Client: A histidine sits on a helix beside an exposed strand edge in my target, ribosome maturation factor RimP from Treponema. The target sequence is: MEFILKKDIPYFSDCEPLVENSGFKLVDLNVFKRQDSWQVKAVIKGEKGVSVKDCASIHRILQARLEAILSSQDVVMEVSSPGINRVIKRSTELFAFKGEQAEIWDSAITEWRRGILKEVTEKNVTLTVNDTDIVIPYENIKKARCNL

My starting nanobody, numbered sequentially along its chain, is: QVQLVESGGGLVQAGDSLRLSCAASGRTFSDHAMGWFRQALGKEREFVAVISSNGSFLYYTDSVKGRFTISRDNAKNTVYLQMNSLKPEDTAVYYCARGKGDIFDTRDGLGDVDYWGQGTQVTVSS

This is the structural model for those sequences.
Amino acid sequence: MEFILKKDIPYFSDCEPLVENSGFKLVDLNVFKRQDSWQVKAVIKGEKGVSVKDCASIHRILQARLEAILSSQDVVMEVSSPGINRVIKRSTELFAFKGEQAEIWDSAITEWRRGILKEVTEKNVTLTVNDTDIVIPYENIKKARCNL
Amino acid sequence: QVQLVESGGGLVQAGDSLRLSCAASGRTFSDHAMGWFRQALGKEREFVAVISSNGSFLYYTDSVKGRFTISRDNAKNTVYLQMNSLKPEDTAVYYCARGKGDIFDTRDGLGDVDYWGQGTQVTVSS
Repeated sequence: MEFILKKDIPYFSDCEPLVENSGFKLVDLNVFKRQDSWQVKAVIKGEKGVSVKDCASIHRILQARLEAILSSQDVVMEVSSPGINRVIKRSTELFAFKGEQAEIWDSAITEWRRGILKEVTEKNVTLTVNDTDIVIPYENIKKARCNL
Repeated sequence: QVQLVESGGGLVQAGDSLRLSCAASGRTFSDHAMGWFRQALGKEREFVAVISSNGSFLYYTDSVKGRFTISRDNAKNTVYLQMNSLKPEDTAVYYCARGKGDIFDTRDGLGDVDYWGQGTQVTVSS
């Protein structure tokens, strides 16, 4: 799992409020230029899942914002759900799974911890395992799985 | 009336790539979402990918994310499916589909399809 701050993910702070105002969470955002077009990959999450129609609605909102920011109408966007048993790629994704079941490989004990992701901060997570809160700093998180 | 003709199917080995094409007749191609579905022997037809009418929105089923890329060329009335890193589980008849509108309204997309192609077989051997 890569450690990164939301402010360091290009355009994340521009897009996250729009996704949240629509009733979803922005799990991840990748914006890059390929040849002469912008490629955008957004992962969104809803409490009751995400349909193709939900992804299309989010697409319309994000497309308008990103076209303005990028000064380009040549923007191709993939919008998707996180999928079951998601392997977390970047630490910022964990914010979207707060309150849900997670699995974390904790290098301090060389073992998987499994529990409820009670709290997520820029420095650590709090995992509730059998009613006990365990604080795990990101430097000790080698692997994480969410959306179980 | 609209006709959709798939091509590019065949027999390949696991790990290979294949590109499917679907040529559409008619003047309204650019007003409609296009998609790909597939049906393996003994299974129901399942959604694979969809692209919006202007090409700005893409959506994929979980099993093909990162391996398959849908694209379209509205000047040629054609939609494509680039299939990379093929697996035996990808073996199926692949169907091109045209949506009733500029995007599919449901998660499965079947209710939003107004025209189907005849299908093209893709077989991936180990």

Consultant: Every structure and binding effect here is computed, not measured. That histidine is target H59. The binder's CDR2 lies against it and pairs backbones with target M77, while CDR3 reaches target V50 and S51. Each step is compared with the template, the best design so far.

Client: Would D105E in the binder's CDR3 help or hurt the interaction?

Consultant: Help, by prediction, and it enters the template. D105 only grazes target K53, whereas E105 forms a salt bridge with target R60, probably thanks to its extra methylene. Binder F47 also gains contact with target V52, and binder D62 a hydrogen bond to target S81, although binder K65 nears the like-charged target R86.

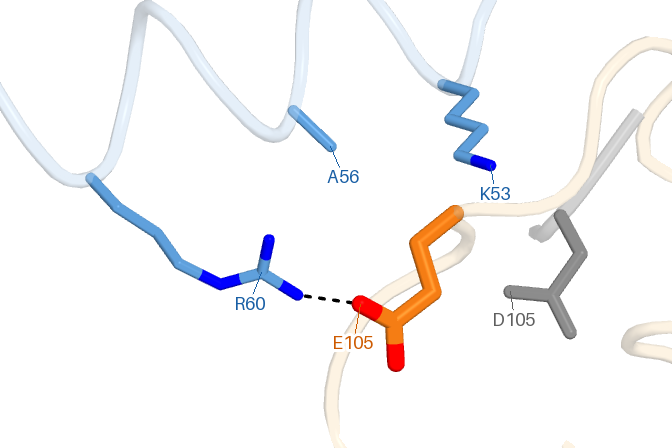
D105E near target K53, A56 and R60, with the old side chain gray, the new one orange and target residues blue. Here and below, any dashes link polar atoms that lie close in one sampled model; the discussion ignores those that don't recur across predictions.

Client: True or false: E105Y would cost the binder some binding.

Consultant: True, a large predicted loss. No reliable pose emerges. Tyrosine lacks the charge to pair with target R60, which may contribute.

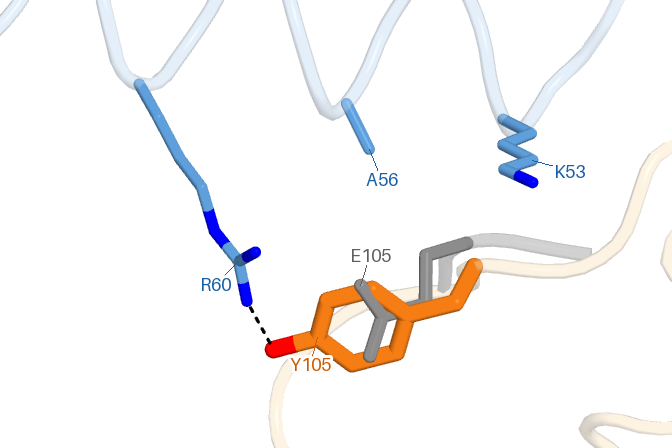
E105Y with target K53, A56 and R60.

Client: Is S56T in CDR2 harmful or helpful to the complex?

Consultant: Helpful in the model, so the template takes it. Both residues make hydrogen bonds involving backbone with target H59 and M77, so contacts don't explain the gain. Branched threonine may favour the strand-like shape needed here.

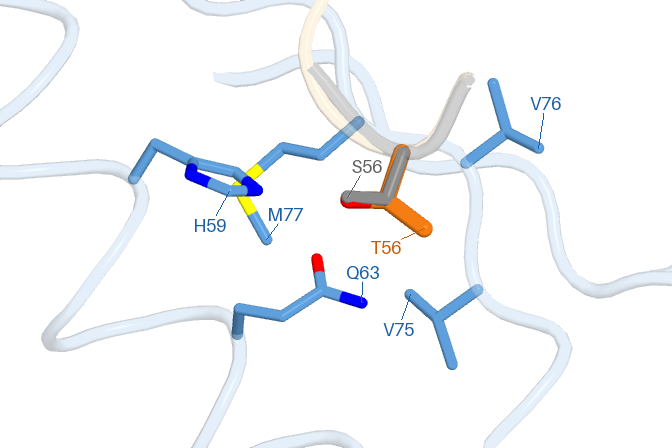
S56T with target H59, Q63, V75, V76 and M77.

Client: Does F57W, next door, favour binding or disfavour it?

Consultant: It strongly disfavours predicted binding. Binder F57 nestles against target C55, A56, H59 and V79. Tryptophan keeps the helix contacts but misses V79. Binder L58 also loses target V76 and E78, and binder I103 loses target A56, despite a new backbone bond from binder R107 to target V52. The larger ring probably cannot seat as deeply.

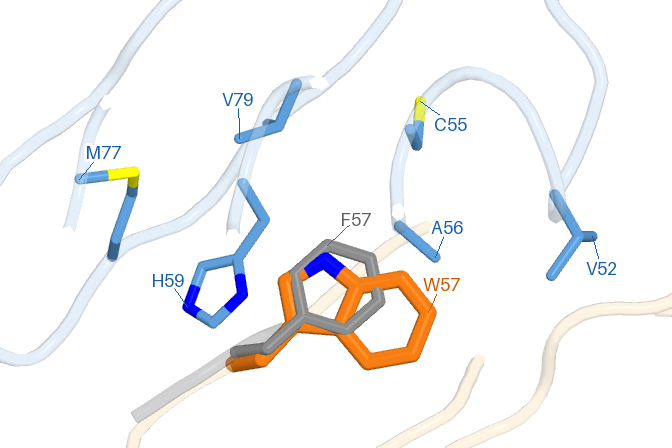
F57W with target V52, C55, A56, H59, M77 and V79.

Client: Would T106E in CDR3 help or hurt?

Consultant: Neither, really, as modelled, so the template stands. Threonine's backbone hydrogen bond with target K53 goes, and glutamate merely brushes V52 and K53, forming no salt bridge. Binder Y59 also leaves target S80.

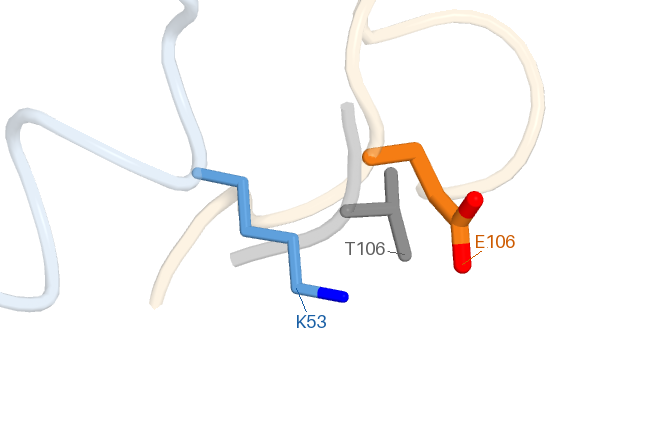
T106E beside target K53.

Client: True or false: R107D, in the same loop, would cost some binding.

Consultant: False; predicted binding is retained, though not improved, and arginine stays. R107 rests on target S51. Aspartate keeps that contact, adds a hydrogen bond to it and pairs backbones with target V52. A positive charge seems unnecessary here.

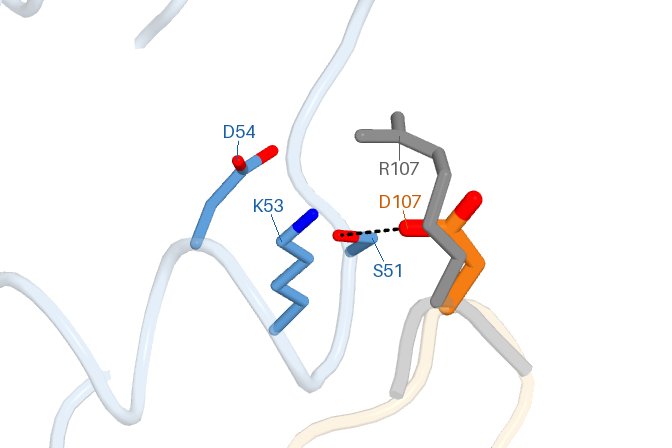
R107D with target S51, K53 and D54.

Client: Is L58V in CDR2 harmful or helpful?

Consultant: Very harmful, the prediction says. Binder L58 lies over target V76 and E78 while its backbone pairs with M77 and V79. With valine, no dependable pose is found. It suits strands generally, but may be too short to cover these neighbours.

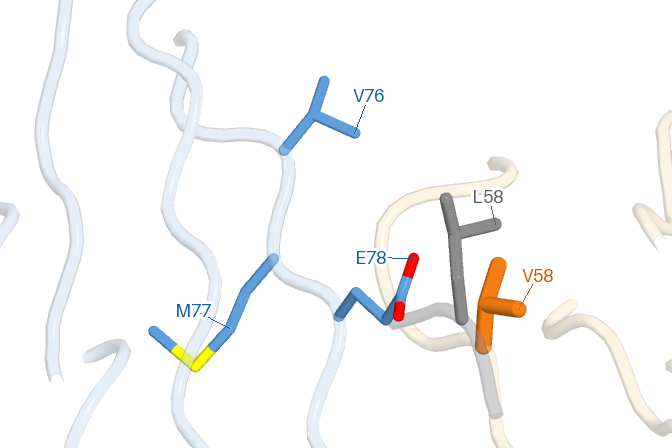
L58V with target V76, M77 and E78.

Client: Does F57L favour binding or disfavour it?

Consultant: Disfavours it heavily, in the model. Of phenylalanine's four target partners, leucine keeps only H59. Binder L58 loses target V76, though binder Y59 picks up target V79 and binder R107 bonds to the backbone of target V52. Leucine seems too small to span helix and strand.

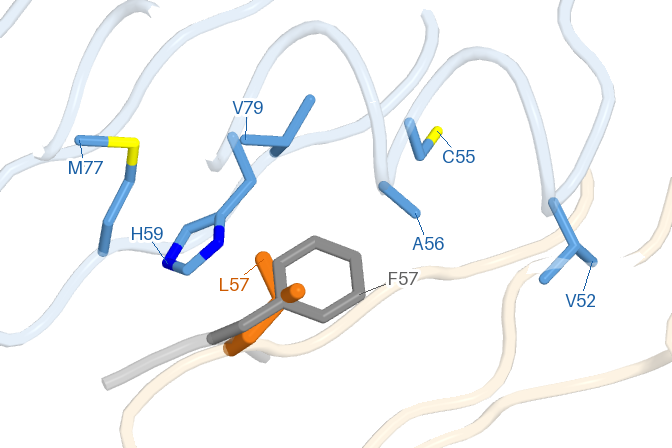
F57L with target V52, C55, A56, H59, M77 and V79.

Client: Would E105F help or hurt?

Consultant: Hurt badly, by prediction. As with tyrosine, the complex has no trustworthy pose. Both results suggest that an uncharged ring is a poor substitute for the acid reaching target R60.

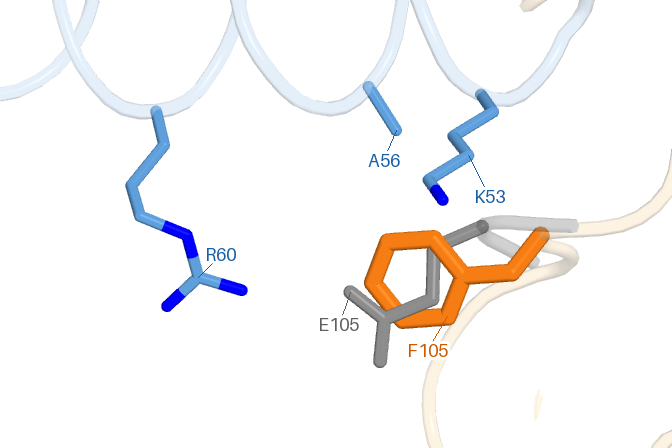
E105F with target K53, A56 and R60.

Client: True or false: L58Y would cost some binding.

Consultant: True, much predicted binding is lost. Tyrosine preserves the strand pairing and the contact with target E78, but not V76. Binder T56 loses its backbone bond to target H59, while binder R107 gains one to target V52. Taken with valine, this suggests that leucine's particular shape matters.

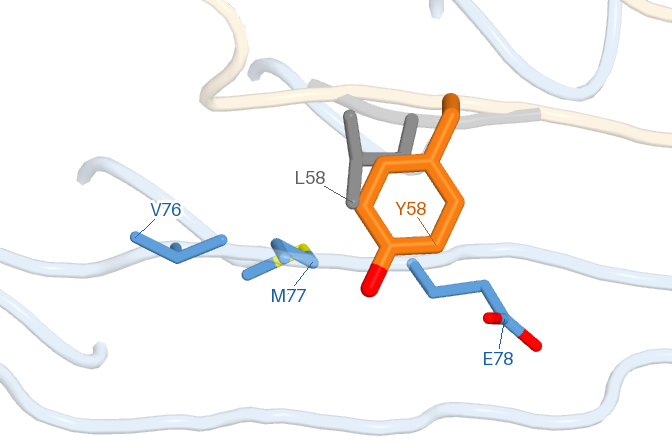
L58Y with target V76, M77 and E78.

Client: Is T106Q harmful or helpful?

Consultant: Harmful, by a wide computed margin. The backbone bond to target K53 disappears, and glutamine only skims V52 and K53. Glutamate does likewise without the penalty, so the contacts don't account for this.

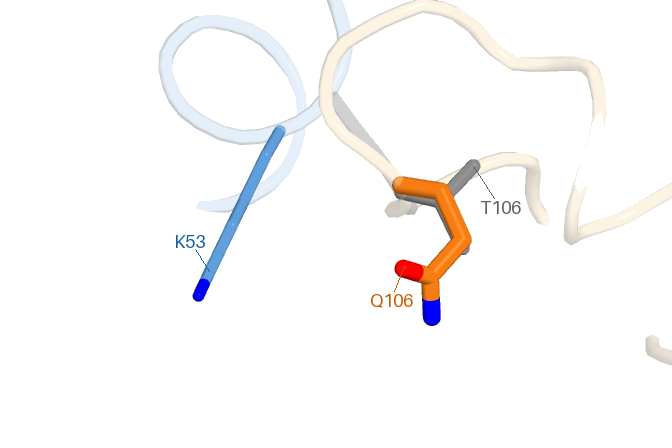
T106Q beside target K53.

Client: Does G55M in CDR2 favour binding or disfavour it?

Consultant: It is predicted to disfavour it sharply. Both residues scarcely reach target V76. Yet binder F57, L58 and I103 lose target V79, V76 and A56 respectively, while binder R107 gains the backbone bond to target V52. Glycine may permit a turn that positions its neighbours.

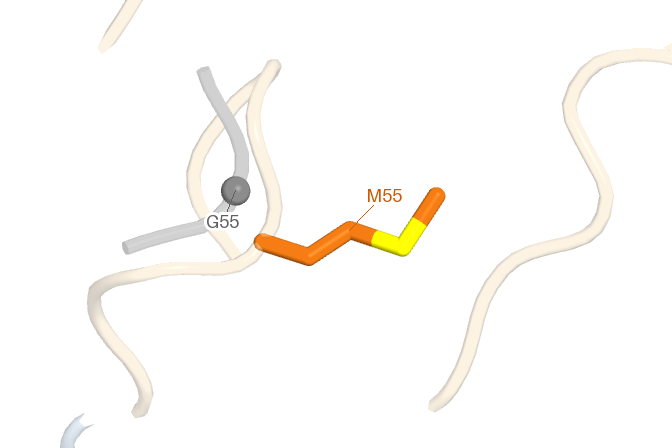
G55M, with no target residue close enough to draw.

Client: Would Y59D in CDR2 help or hurt?

Consultant: Hurt greatly, as computed, leaving no credible pose. Binder Y59 covers target V52, C55 and S80. Aspartate would put a small charged group against a largely nonpolar patch, a likely mismatch.

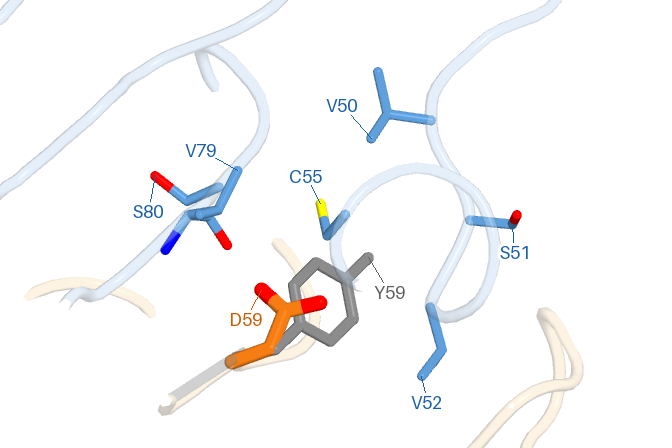
Y59D laid onto the earlier design's pose, with target V50, S51, V52, C55, V79 and S80.

Client: True or false: R107L would cost some binding.

Consultant: False; it gains predicted binding and joins the template. Arginine's contact with target S51 gives way to leucine against target V52, a plausible hydrophobic match. The gain comes even though binder F47, Y59 and D62 lose their links to target V52, S80 and S81 respectively.

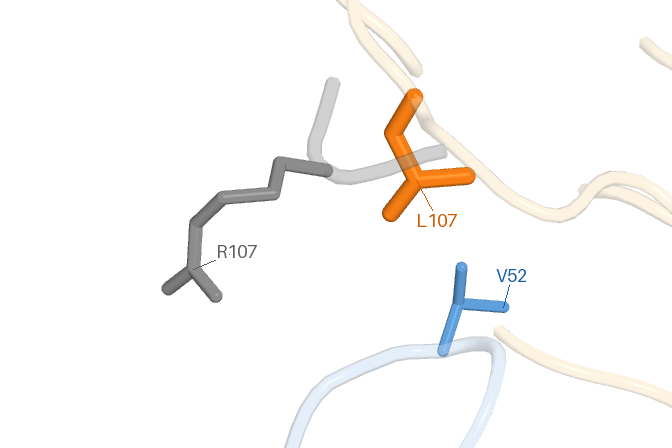
R107L beside target V52, with the old binder laid onto the new pose.

Client: Is F57M harmful or helpful?

Consultant: Severely harmful in the prediction. F57 now touches target V52 too, and methionine keeps only C55, A56 and H59. Binder T56 loses a hydrogen bond to target H59, binder L58 loses target V76, and binder L107 loses target V52. New contacts from binder F47, Y59 and D62 don't compensate. All three replacements miss target V79, suggesting that the phenyl ring fits especially well.

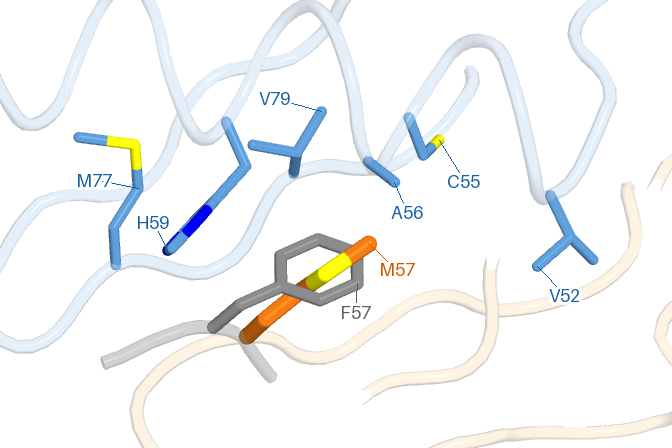
F57M with target V52, C55, A56, H59, M77 and V79.

Client: Does T106N favour binding or disfavour it?

Consultant: Favours it, as modelled, and it is carried forward. In this template, threonine and asparagine alike hardly touch target V52, but binder I103 regains target A56. An indirect effect on loop shape is possible.

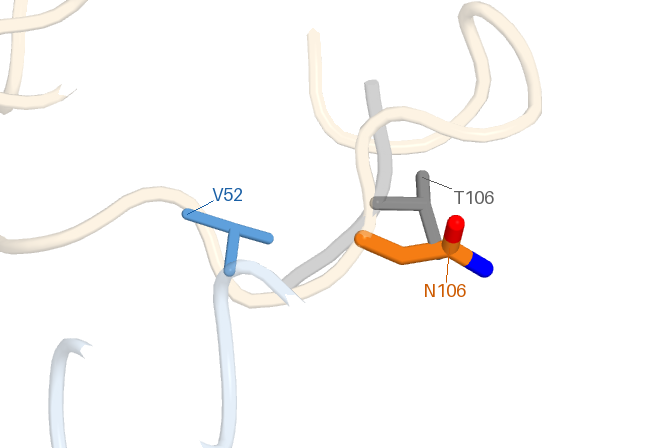
T106N beside target V52.

Client: Which design is best overall?

Consultant: The one carrying S56T, D105E, T106N and R107L. It is predicted to be far better than the start, with a confidently modelled interface. Its sequence is: QVQLVESGGGLVQAGDSLRLSCAASGRTFSDHAMGWFRQALGKEREFVAVISSNGTFLYYTDSVKGRFTISRDNAKNTVYLQMNSLKPEDTAVYYCARGKGDIFENLDGLGDVDYWGQGTQVTVSS

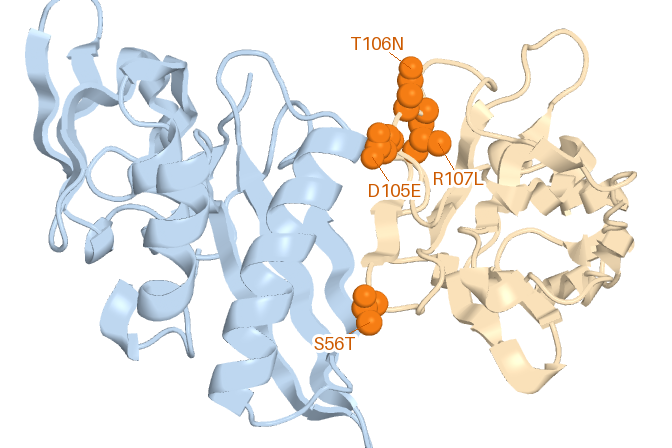
The final complex, target pale blue and binder pale orange, with side chains that differ from the start as orange spheres.

Client: What does this target want from a binder?

Consultant: The predictions favor a CDR2 that pairs with the target strand at M77 and V79. Binder T56 hydrogen-bonds to target H59, F57 fits between helix and strand, L58 covers target V76 to E78, and Y59 shields target V52 and C55. From the framework, Y60 meets target E78, and K65 meets target S80 and S81.

In CDR3, they favor hydrophobic I103 and L107 against target A56 and V52, asparagine at 106, and glutamate at 105, although its salt bridge is not among the final model's contacts. They argue against methionine for binder G55, reshaping F57 or L58, aspartate at 59, aromatic rings at 105 and glutamine at 106.